Replacements in a nanobody directed at an Rhs family protein

The target was an Rhs family protein from Pseudomonadota: MCDHRALYNHIQSMVMSTAETITRYFVTYSGVKLPFKLVNELGDSELDNRNTFFRGYFDAEGRLTGFDKMVYGELELAHRYTYHANGALQHAEITDADDELTVLDFDETGQPA

The starting nanobody (both chains numbered sequentially) was: EVQLVESGGGLVQPGGSLRLSCAASGFTFSEYAMSWVRQAPGKGLEWIGRITKSSKTRYNPSLESLVTISRDNSKNTLYLQMNSLRAEDTATYYCARPDILLGSDEGDYDYWGQGTTVTVSS

Predicted starting complex, target first:
Amino acid sequence: MCDHRALYNHIQSMVMSTAETITRYFVTYSGVKLPFKLVNELGDSELDNRNTFFRGYFDAEGRLTGFDKMVYGELELAHRYTYHANGALQHAEITDADDELTVLDFDETGQPA
Amino acid sequence: EVQLVESGGGLVQPGGSLRLSCAASGFTFSEYAMSWVRQAPGKGLEWIGRITKSSKTRYNPSLESLVTISRDNSKNTLYLQMNSLRAEDTATYYCARPDILLGSDEGDYDYWGQGTTVTVSS
């Protein structure tokens, strides 16, 4: 996971996501539609042996607000999620390994906007 | 329909080199990252590496010194160059298209080719 650049970016992400953000680590994801769910939570000592793991960000209500897919210590993919007041997914930003952004928007019924 | 067709496999002596090709059709090839994966007889799948839309590569560190992935978007073709081949590199080699939402590494892939077999034997 941690080359110099990756550690620096991790620290900056934590600083920018201050209060009410909880970071948890996972083996993989599940789901066909967004937002994905992260599964098989990892403890701190379980990260060293893994080629790929997921770093999830959660709000105080326990909703997944985004995740980073880490591969051989580098960021491969990032998702960031925003929700409507009724709890339905509103907005997803997906950043790939080329730093290209894909934006998906959804209405309050879960249909593309 | 999406199709991925690997070619270039065959018998090669230890220490030899081989270039595999993957011809893609049925989708806009230049808009997708692409990966190579292999499976030795009786073994699980082993990720070799991926190349992004902008041709950035990432490799399995255990294979990095032996392989080079490239692409030619004008020919809708993905390549795998392998050098200094060893008996343990005997496997079926697959090209695969990653799911656009999941990235292009050891994760699930939308589509797989049929594979091309490389046998390294003296």

All structures and outcomes came from computation, and none was measured in an experiment.

Trial 1. The binder received Lys56 to Ser in CDR2 and Gly103 to Ser in CDR3. Lys56 had hydrogen-bonded to the backbone of target Ala97, and Gly103 had grazed target Leu77. The variant ranked lower than the starting design, which remained the incumbent. No reliable complex was predicted, and neither replacement could be singled out.

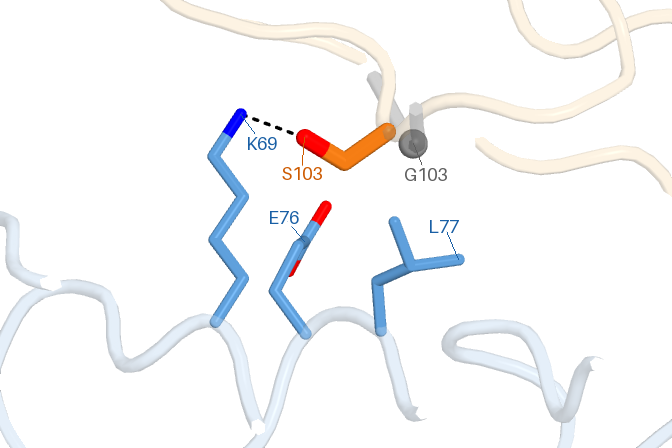
Binder Gly103 to Ser, with the old residue in gray, the new in orange, and target Lys69, Glu76 and Leu77 in blue. Only one of the repeated predictions is pictured each time, with dashes for its possible hydrogen bonds; only those that persist from model to model count as bonds in the text.

Trial 2. Arg50 to Thr replaced a CDR2 residue that had formed a salt bridge with target Glu76. Predicted binding was far weaker, and the binder could not be placed with confidence. A short, neutral threonine probably could not substitute for the charged guanidinium group.

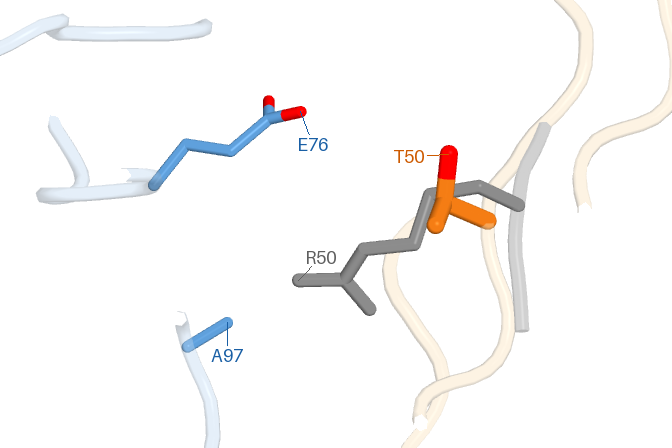
Binder Arg50 to Thr, with target Glu76 and Ala97.

Trial 3. Binder Arg50 to Lys was combined with Leu101 to His. Arg50 had paired with target Glu76, while Leu101 in CDR3 had rested against target Leu34 and Phe36 and made a backbone hydrogen bond to His79. The design ranked far lower and had no dependable pose. Positive charge alone may have been insufficient at position 50, or histidine too polar for the hydrophobic patch.

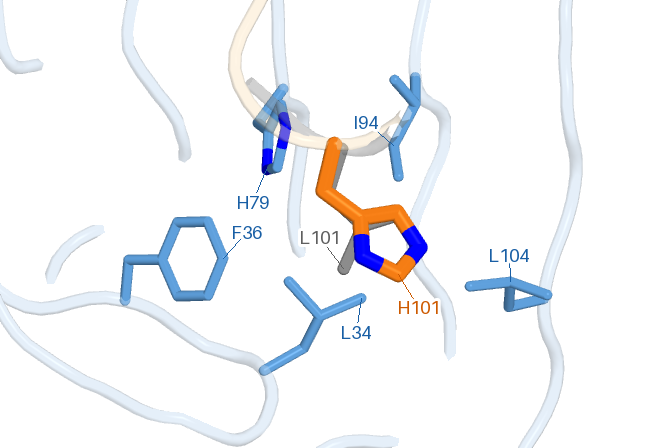
Binder Leu101 to His, with target Leu34, Phe36 and His79.

Trial 4. Thr52 to Arg altered a CDR2 residue that had packed against target Asp98 and hydrogen-bonded to it. Predicted binding weakened greatly, leaving the complex uncertain. Although its charge suited the acidic surroundings, arginine was probably too large for this site.

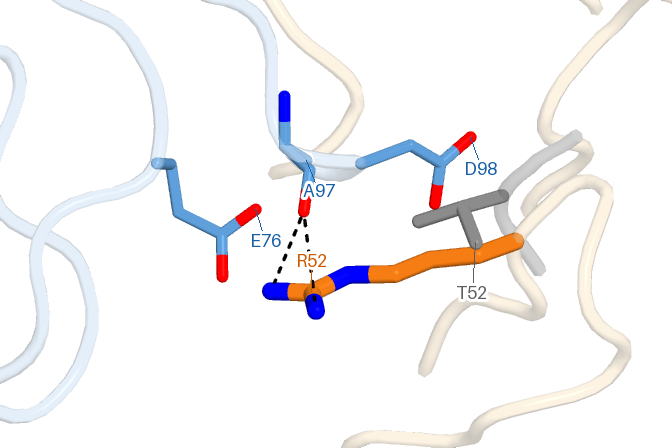
Binder Thr52 to Arg, with target Glu76, Ala97 and Asp98.

Trial 5. Tyr59 to Phe removed the hydroxyl from a CDR2 residue that had only brushed target Tyr72. The ranking was essentially unchanged, and the incumbent was kept. Phenylalanine made the same marginal contact, suggesting that the hydroxyl contributed little.

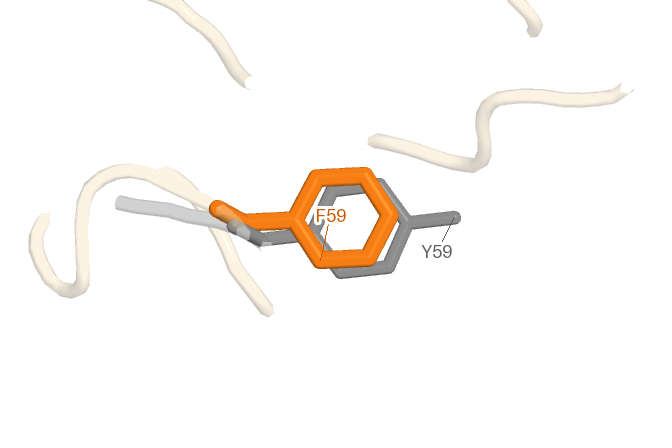
Binder Tyr59 to Phe, with no target residue near enough to draw.

Trial 6. Lys53 to Tyr and Arg58 to Tyr were made together in CDR2. Lys53 had formed salt bridges with target Asp96 and Glu100 and a backbone hydrogen bond to Asp98. Arg58 had lain against target Val71 and Glu74 and paired with Glu74 and Glu76. The variant ranked far lower. No credible complex emerged, plausibly because positive charges facing an acidic surface had been removed.

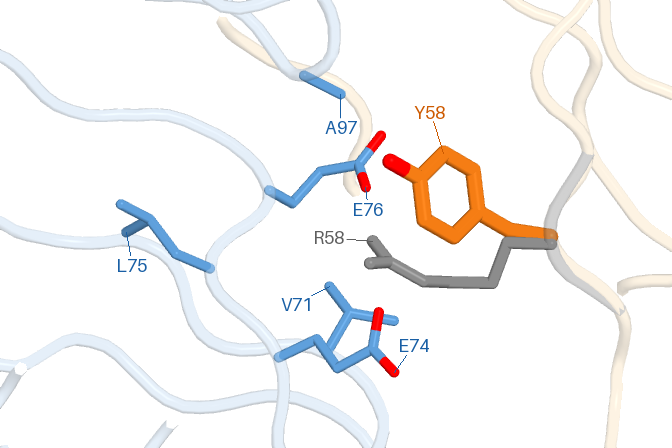
Binder Arg58 to Tyr, overlaid on the earlier design's pose, with target Val71, Glu74 and Glu76.

Trial 7. Binder Arg58 to Tyr was tested alone, at the position bridging target Glu74 and Glu76. Predicted binding was again far weaker, with no trustworthy placement. This replacement was therefore damaging by itself, probably because tyrosine could not form the salt bridges.

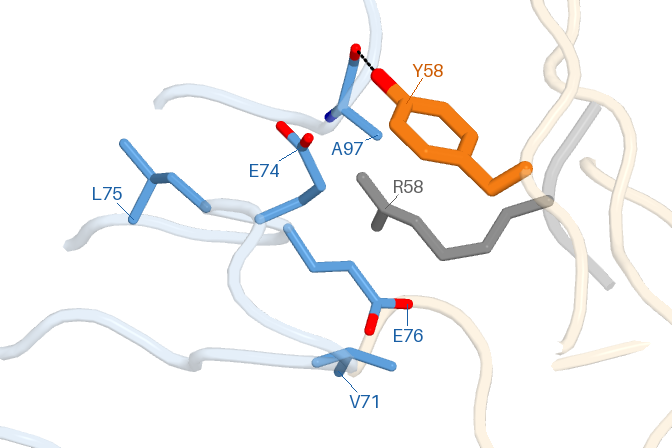
Binder Arg58 to Tyr, with target Val71, Glu74 and Glu76.

Trial 8. CDR3 received Pro98 to Ala and Asp105 to Gly. Pro98 had made no consistent target contact, whereas Asp105 had hydrogen-bonded to target Thr52, paired with Lys69 and packed against Val71. The design ranked higher and became the incumbent. Gly105 only skimmed target Lys69 and Val71, but binder Trp47 now met target Val71, and binder Glu106 met target Asn51. A more flexible loop may have settled better despite the lost salt bridge, though the effects of the two replacements were not separated.

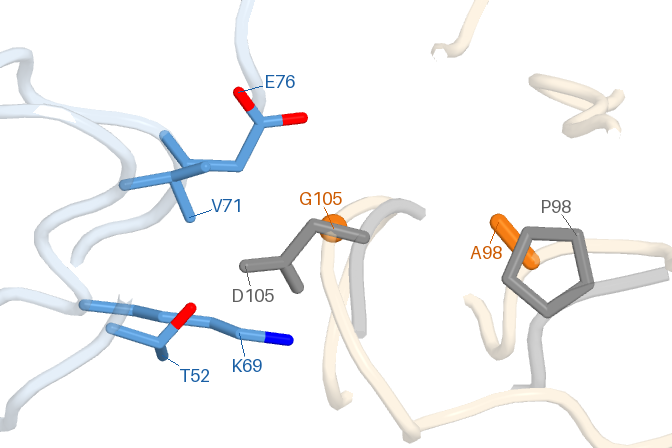
Binder Asp105 to Gly and Pro98 to Ala, with target Thr52, Lys69, Val71 and Glu76.

Trial 9. Binder Thr52 to Tyr was paired with Leu102 to Trp. The threonine had hydrogen-bonded to target Asp98, and the leucine had contacted target Tyr29 and Phe36, with a backbone hydrogen bond to Lys69. The pair ranked far below the incumbent, and its binding mode was unresolved. Either large ring could have crowded its site.

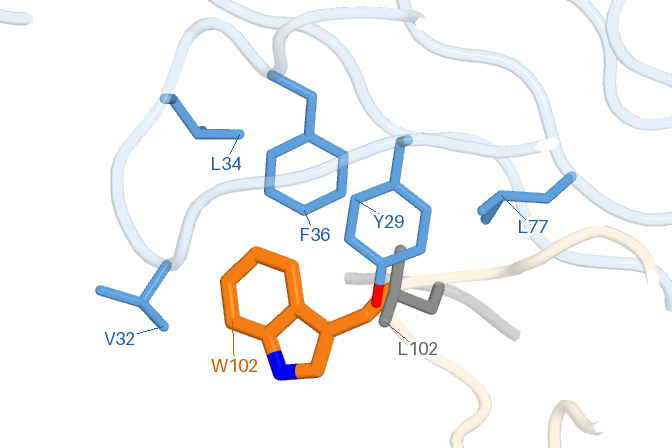
Binder Leu102 to Trp, with target Tyr29, Leu34 and Phe36.

Trial 10. The binder replacements were Arg58 to Lys and Asp108 to Asn. In the incumbent, Arg58 had packed against target Val71 and Glu74 and paired with Glu76; Asp108 had hydrogen-bonded to target Tyr29 and paired with Lys69. Predicted binding was stronger, and both were carried forward. Lys58 kept the packing, bridged both glutamates and hydrogen-bonded to the backbone of target Val71. Asn108 retained only the bond to Tyr29, and binder Asn60 gained one to target Tyr72. Lysine may have positioned its charge better, but its contribution was not isolated.

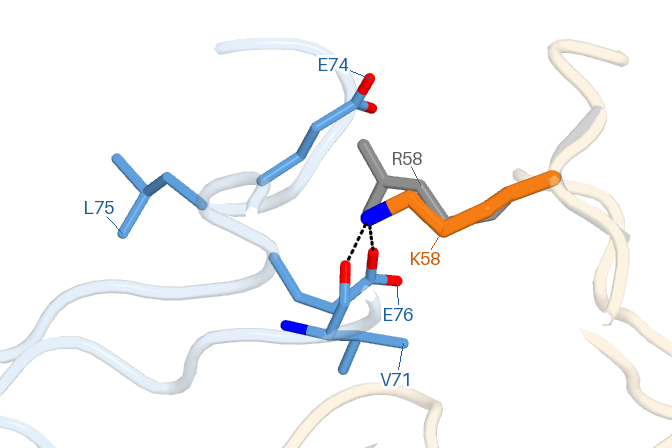
Binder Arg58 to Lys, with target Val71, Glu74 and Glu76.

Trial 11. Binder Thr52 to Asn exchanged the hydrogen-bonding partner of target Asp98 for another polar residue. The variant ranked far lower. Asn52 lay against target Glu100 instead, binder Lys53 and Ser54 lost their backbone bonds to target Asp98, and binder Trp47 left target Val71. Threonine's compact shape and hydroxyl appeared to keep this loop aligned.

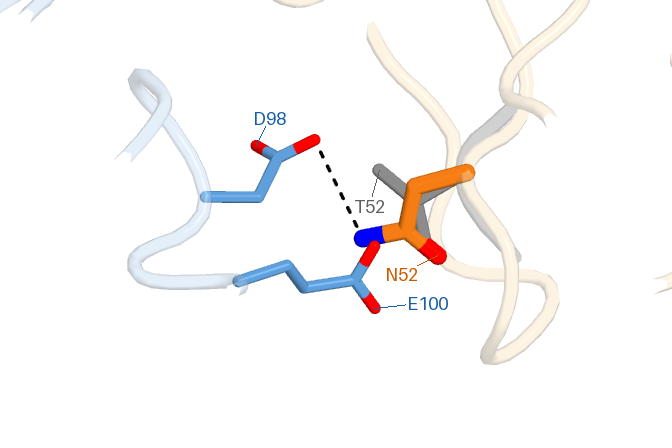
Binder Thr52 to Asn, with the old binder overlaid on the new pose beside target Asp98 and Glu100.

Trial 12. Leu101 to Pro and Leu102 to Phe changed the CDR3 leucines that had covered target Phe36 and made backbone hydrogen bonds to His79 and Lys69, respectively. Much weaker binding was predicted. Pro101 made only glancing contacts, Phe102 moved to target Ile94 and Thr102, and both backbone bonds disappeared, as did hydrogen bonds from binder Lys58, Ser104 and Glu106. Proline, which lacks an amide hydrogen, or the bulkier phenylalanine may have displaced the loop.

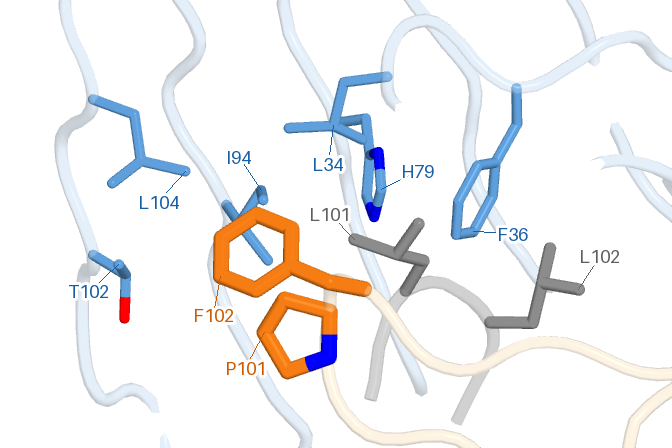
Binder Leu101 to Pro and Leu102 to Phe, with the old binder overlaid on the new pose beside target Phe36, His79, Ile94 and Thr102.

Trial 13. Ile100 to Pro replaced a CDR3 residue in light contact with target Leu77 and Ile94. This design ranked higher and became the incumbent. Proline touched the same residues just as lightly, so the contacts did not explain the gain. It may have stiffened the loop in a suitable conformation.

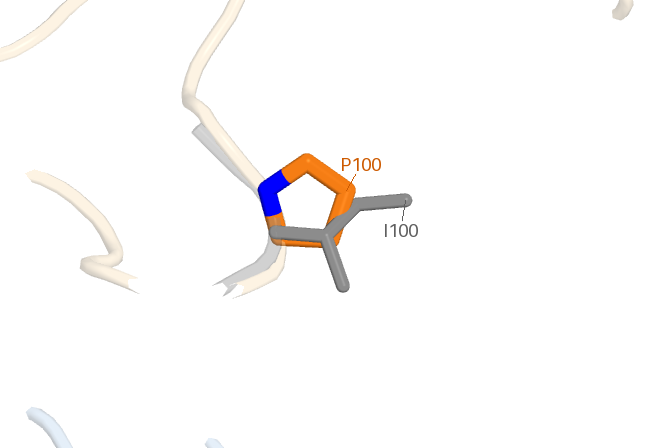
Binder Ile100 to Pro, with no target residue near enough to draw.

Trial 14. Binder Lys58 to Arg, a reversion, accompanied Glu106 to Arg. Lys58 had engaged target Val71, Glu74 and Glu76, and Glu106 had made a backbone hydrogen bond to target Thr52. Predicted binding was weaker. Arg58 kept the salt bridges but bonded to the backbone of target Leu75 instead of Val71, while Arg106 made backbone bonds to target Asn51 and Thr52. These contacts offered no clear explanation.

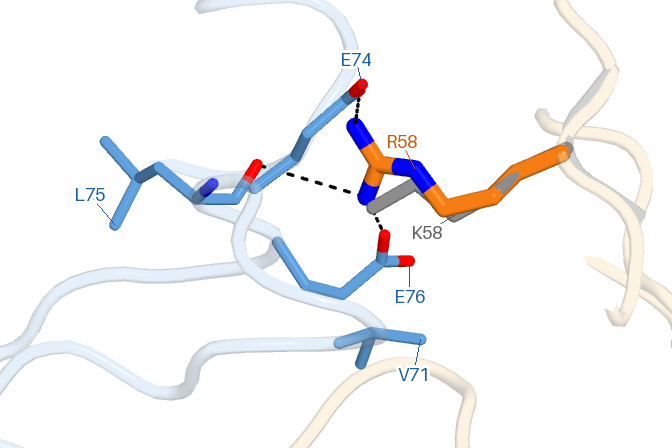
Binder Lys58 to Arg, with target Val71, Glu74, Leu75 and Glu76.

Trial 15. CDR3 received Leu101 to Lys and Ser104 to Leu. Leu101 had contacted target Phe36 and His79, and Ser104 had made a backbone hydrogen bond to target Lys69. The design ranked far lower, without a well-defined complex. A charge on the hydrophobic patch or added bulk at position 104 could have been responsible.

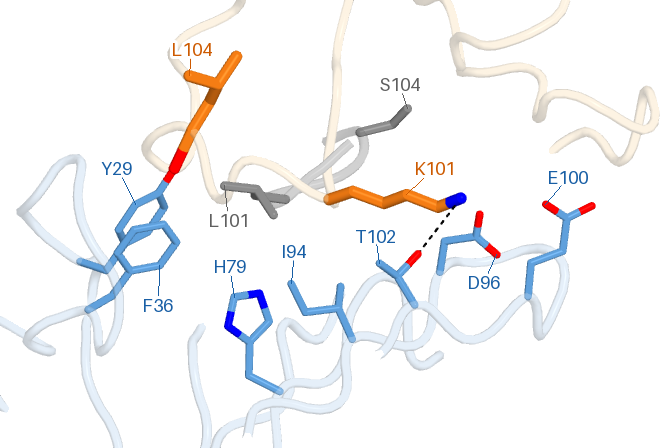
Binder Leu101 to Lys and Ser104 to Leu, with target Tyr29, Phe36, His79 and Ile94.

Trial 16. Binder Leu102 to Tyr was combined with Ser104 to Trp. Both old residues had made backbone bonds to target Lys69, and the leucine had rested on target Tyr29 and Phe36. Predicted binding was far weaker. Tyr102 added contacts with target Val32 but lost its bond to Lys69, and Trp104 lay against target Glu76 and Ala97. Binder Lys58 and Leu101 lost contact with target Val71 and Phe36, respectively, suggesting that the larger rings fitted at the expense of existing interactions.

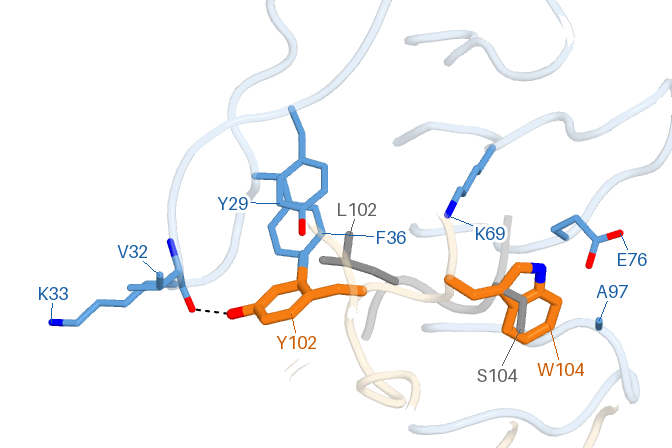
Binder Leu102 to Tyr and Ser104 to Trp, with target Tyr29, Val32, Phe36, Lys69 and Glu76.

Trial 17. Lys53 to His and Ser54 to Asn altered CDR2. Both old residues had hydrogen-bonded to target Asp98, and the lysine had paired with target Asp96 and Glu100. The variant ranked far lower. Both new residues hydrogen-bonded to target Glu100, Asn54 also engaged Asp98, and binder Glu106 gained contacts. These apparently did not offset the lost salt bridges and backbone bonds to Asp98.

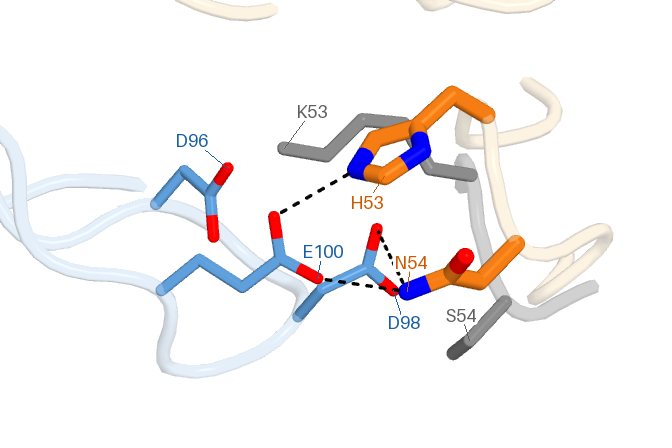
Binder Lys53 to His and Ser54 to Asn, with target Asp96, Asp98 and Glu100.

Trial 18. Binder Ser104 to Met changed a residue with a backbone hydrogen bond to target Lys69. Far weaker binding was predicted. Methionine kept that bond and pressed against target Glu76, while binder Glu106 lost its backbone bond to target Thr52. A large nonpolar group was probably unfavorable beside the carboxylate that paired with binder Arg50 and Lys58.

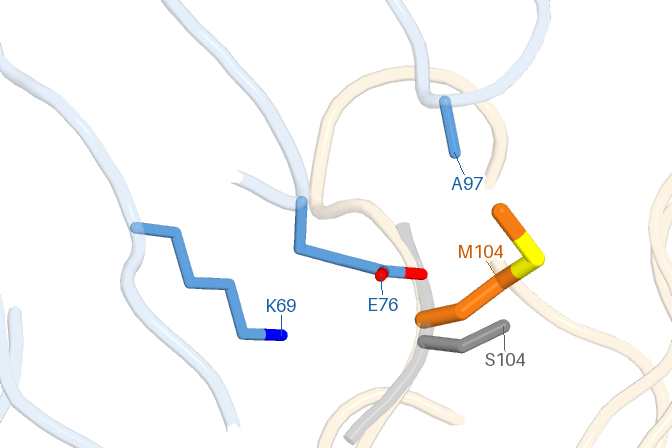
Binder Ser104 to Met, with target Lys69, Glu76 and Ala97.

Trial 19. Binder Arg50 to Lys was tested with Leu101 to Met. The arginine had paired with target Glu76, and the leucine had contacted target Phe36 and His79. The design ranked far lower and could not be positioned reliably. Charge and hydrophobicity were conserved, so side-chain shape probably mattered at one or both sites.

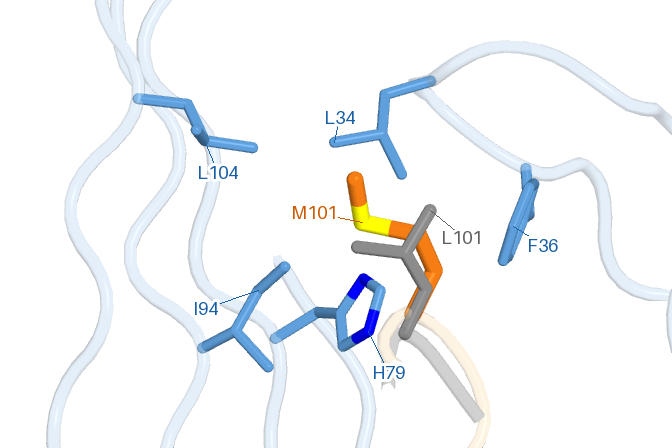
Binder Leu101 to Met, with target Leu34, Phe36 and His79.

The best design came from trial 13 and carried Arg58 to Lys, Pro98 to Ala, Ile100 to Pro, Asp105 to Gly and Asp108 to Asn. It ranked far higher than the start, with a confidently predicted interface. Its sequence was: EVQLVESGGGLVQPGGSLRLSCAASGFTFSEYAMSWVRQAPGKGLEWIGRITKSSKTKYNPSLESLVTISRDNSKNTLYLQMNSLRAEDTATYYCARADPLLGSGEGNYDYWGQGTTVTVSS

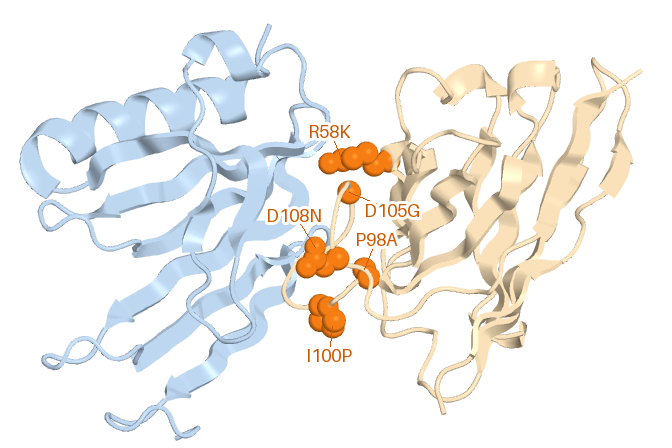
The final complex, with the target in pale blue, the binder in pale orange and side chains differing from the start as orange spheres.

Overall, the predictions favored positive binder side chains facing the target's acidic residues: Arg50 at Glu76, Lys58 at Glu74 and Glu76, and Lys53 at Asp96 and Glu100. They also favored the small hydroxyl-bearing binder residues Thr52 and Ser54 at target Asp98, leucines at binder positions 101 and 102 over target Phe36, and a small serine at binder position 104. Framework Trp47, Asn60 and Pro61 completed the interface around target Tyr72. The gains preserved this core and came from designs that adjusted CDR3 around it, in one case together with a charge-preserving exchange at position 58. The predictions disfavored removing the charge at binder position 50 or 58 and enlarging residue 52 or 104. Designs that replaced binder Lys53, Ser54, Leu101 or Leu102 also ranked far lower, although those positions were changed only in pairs of replacements.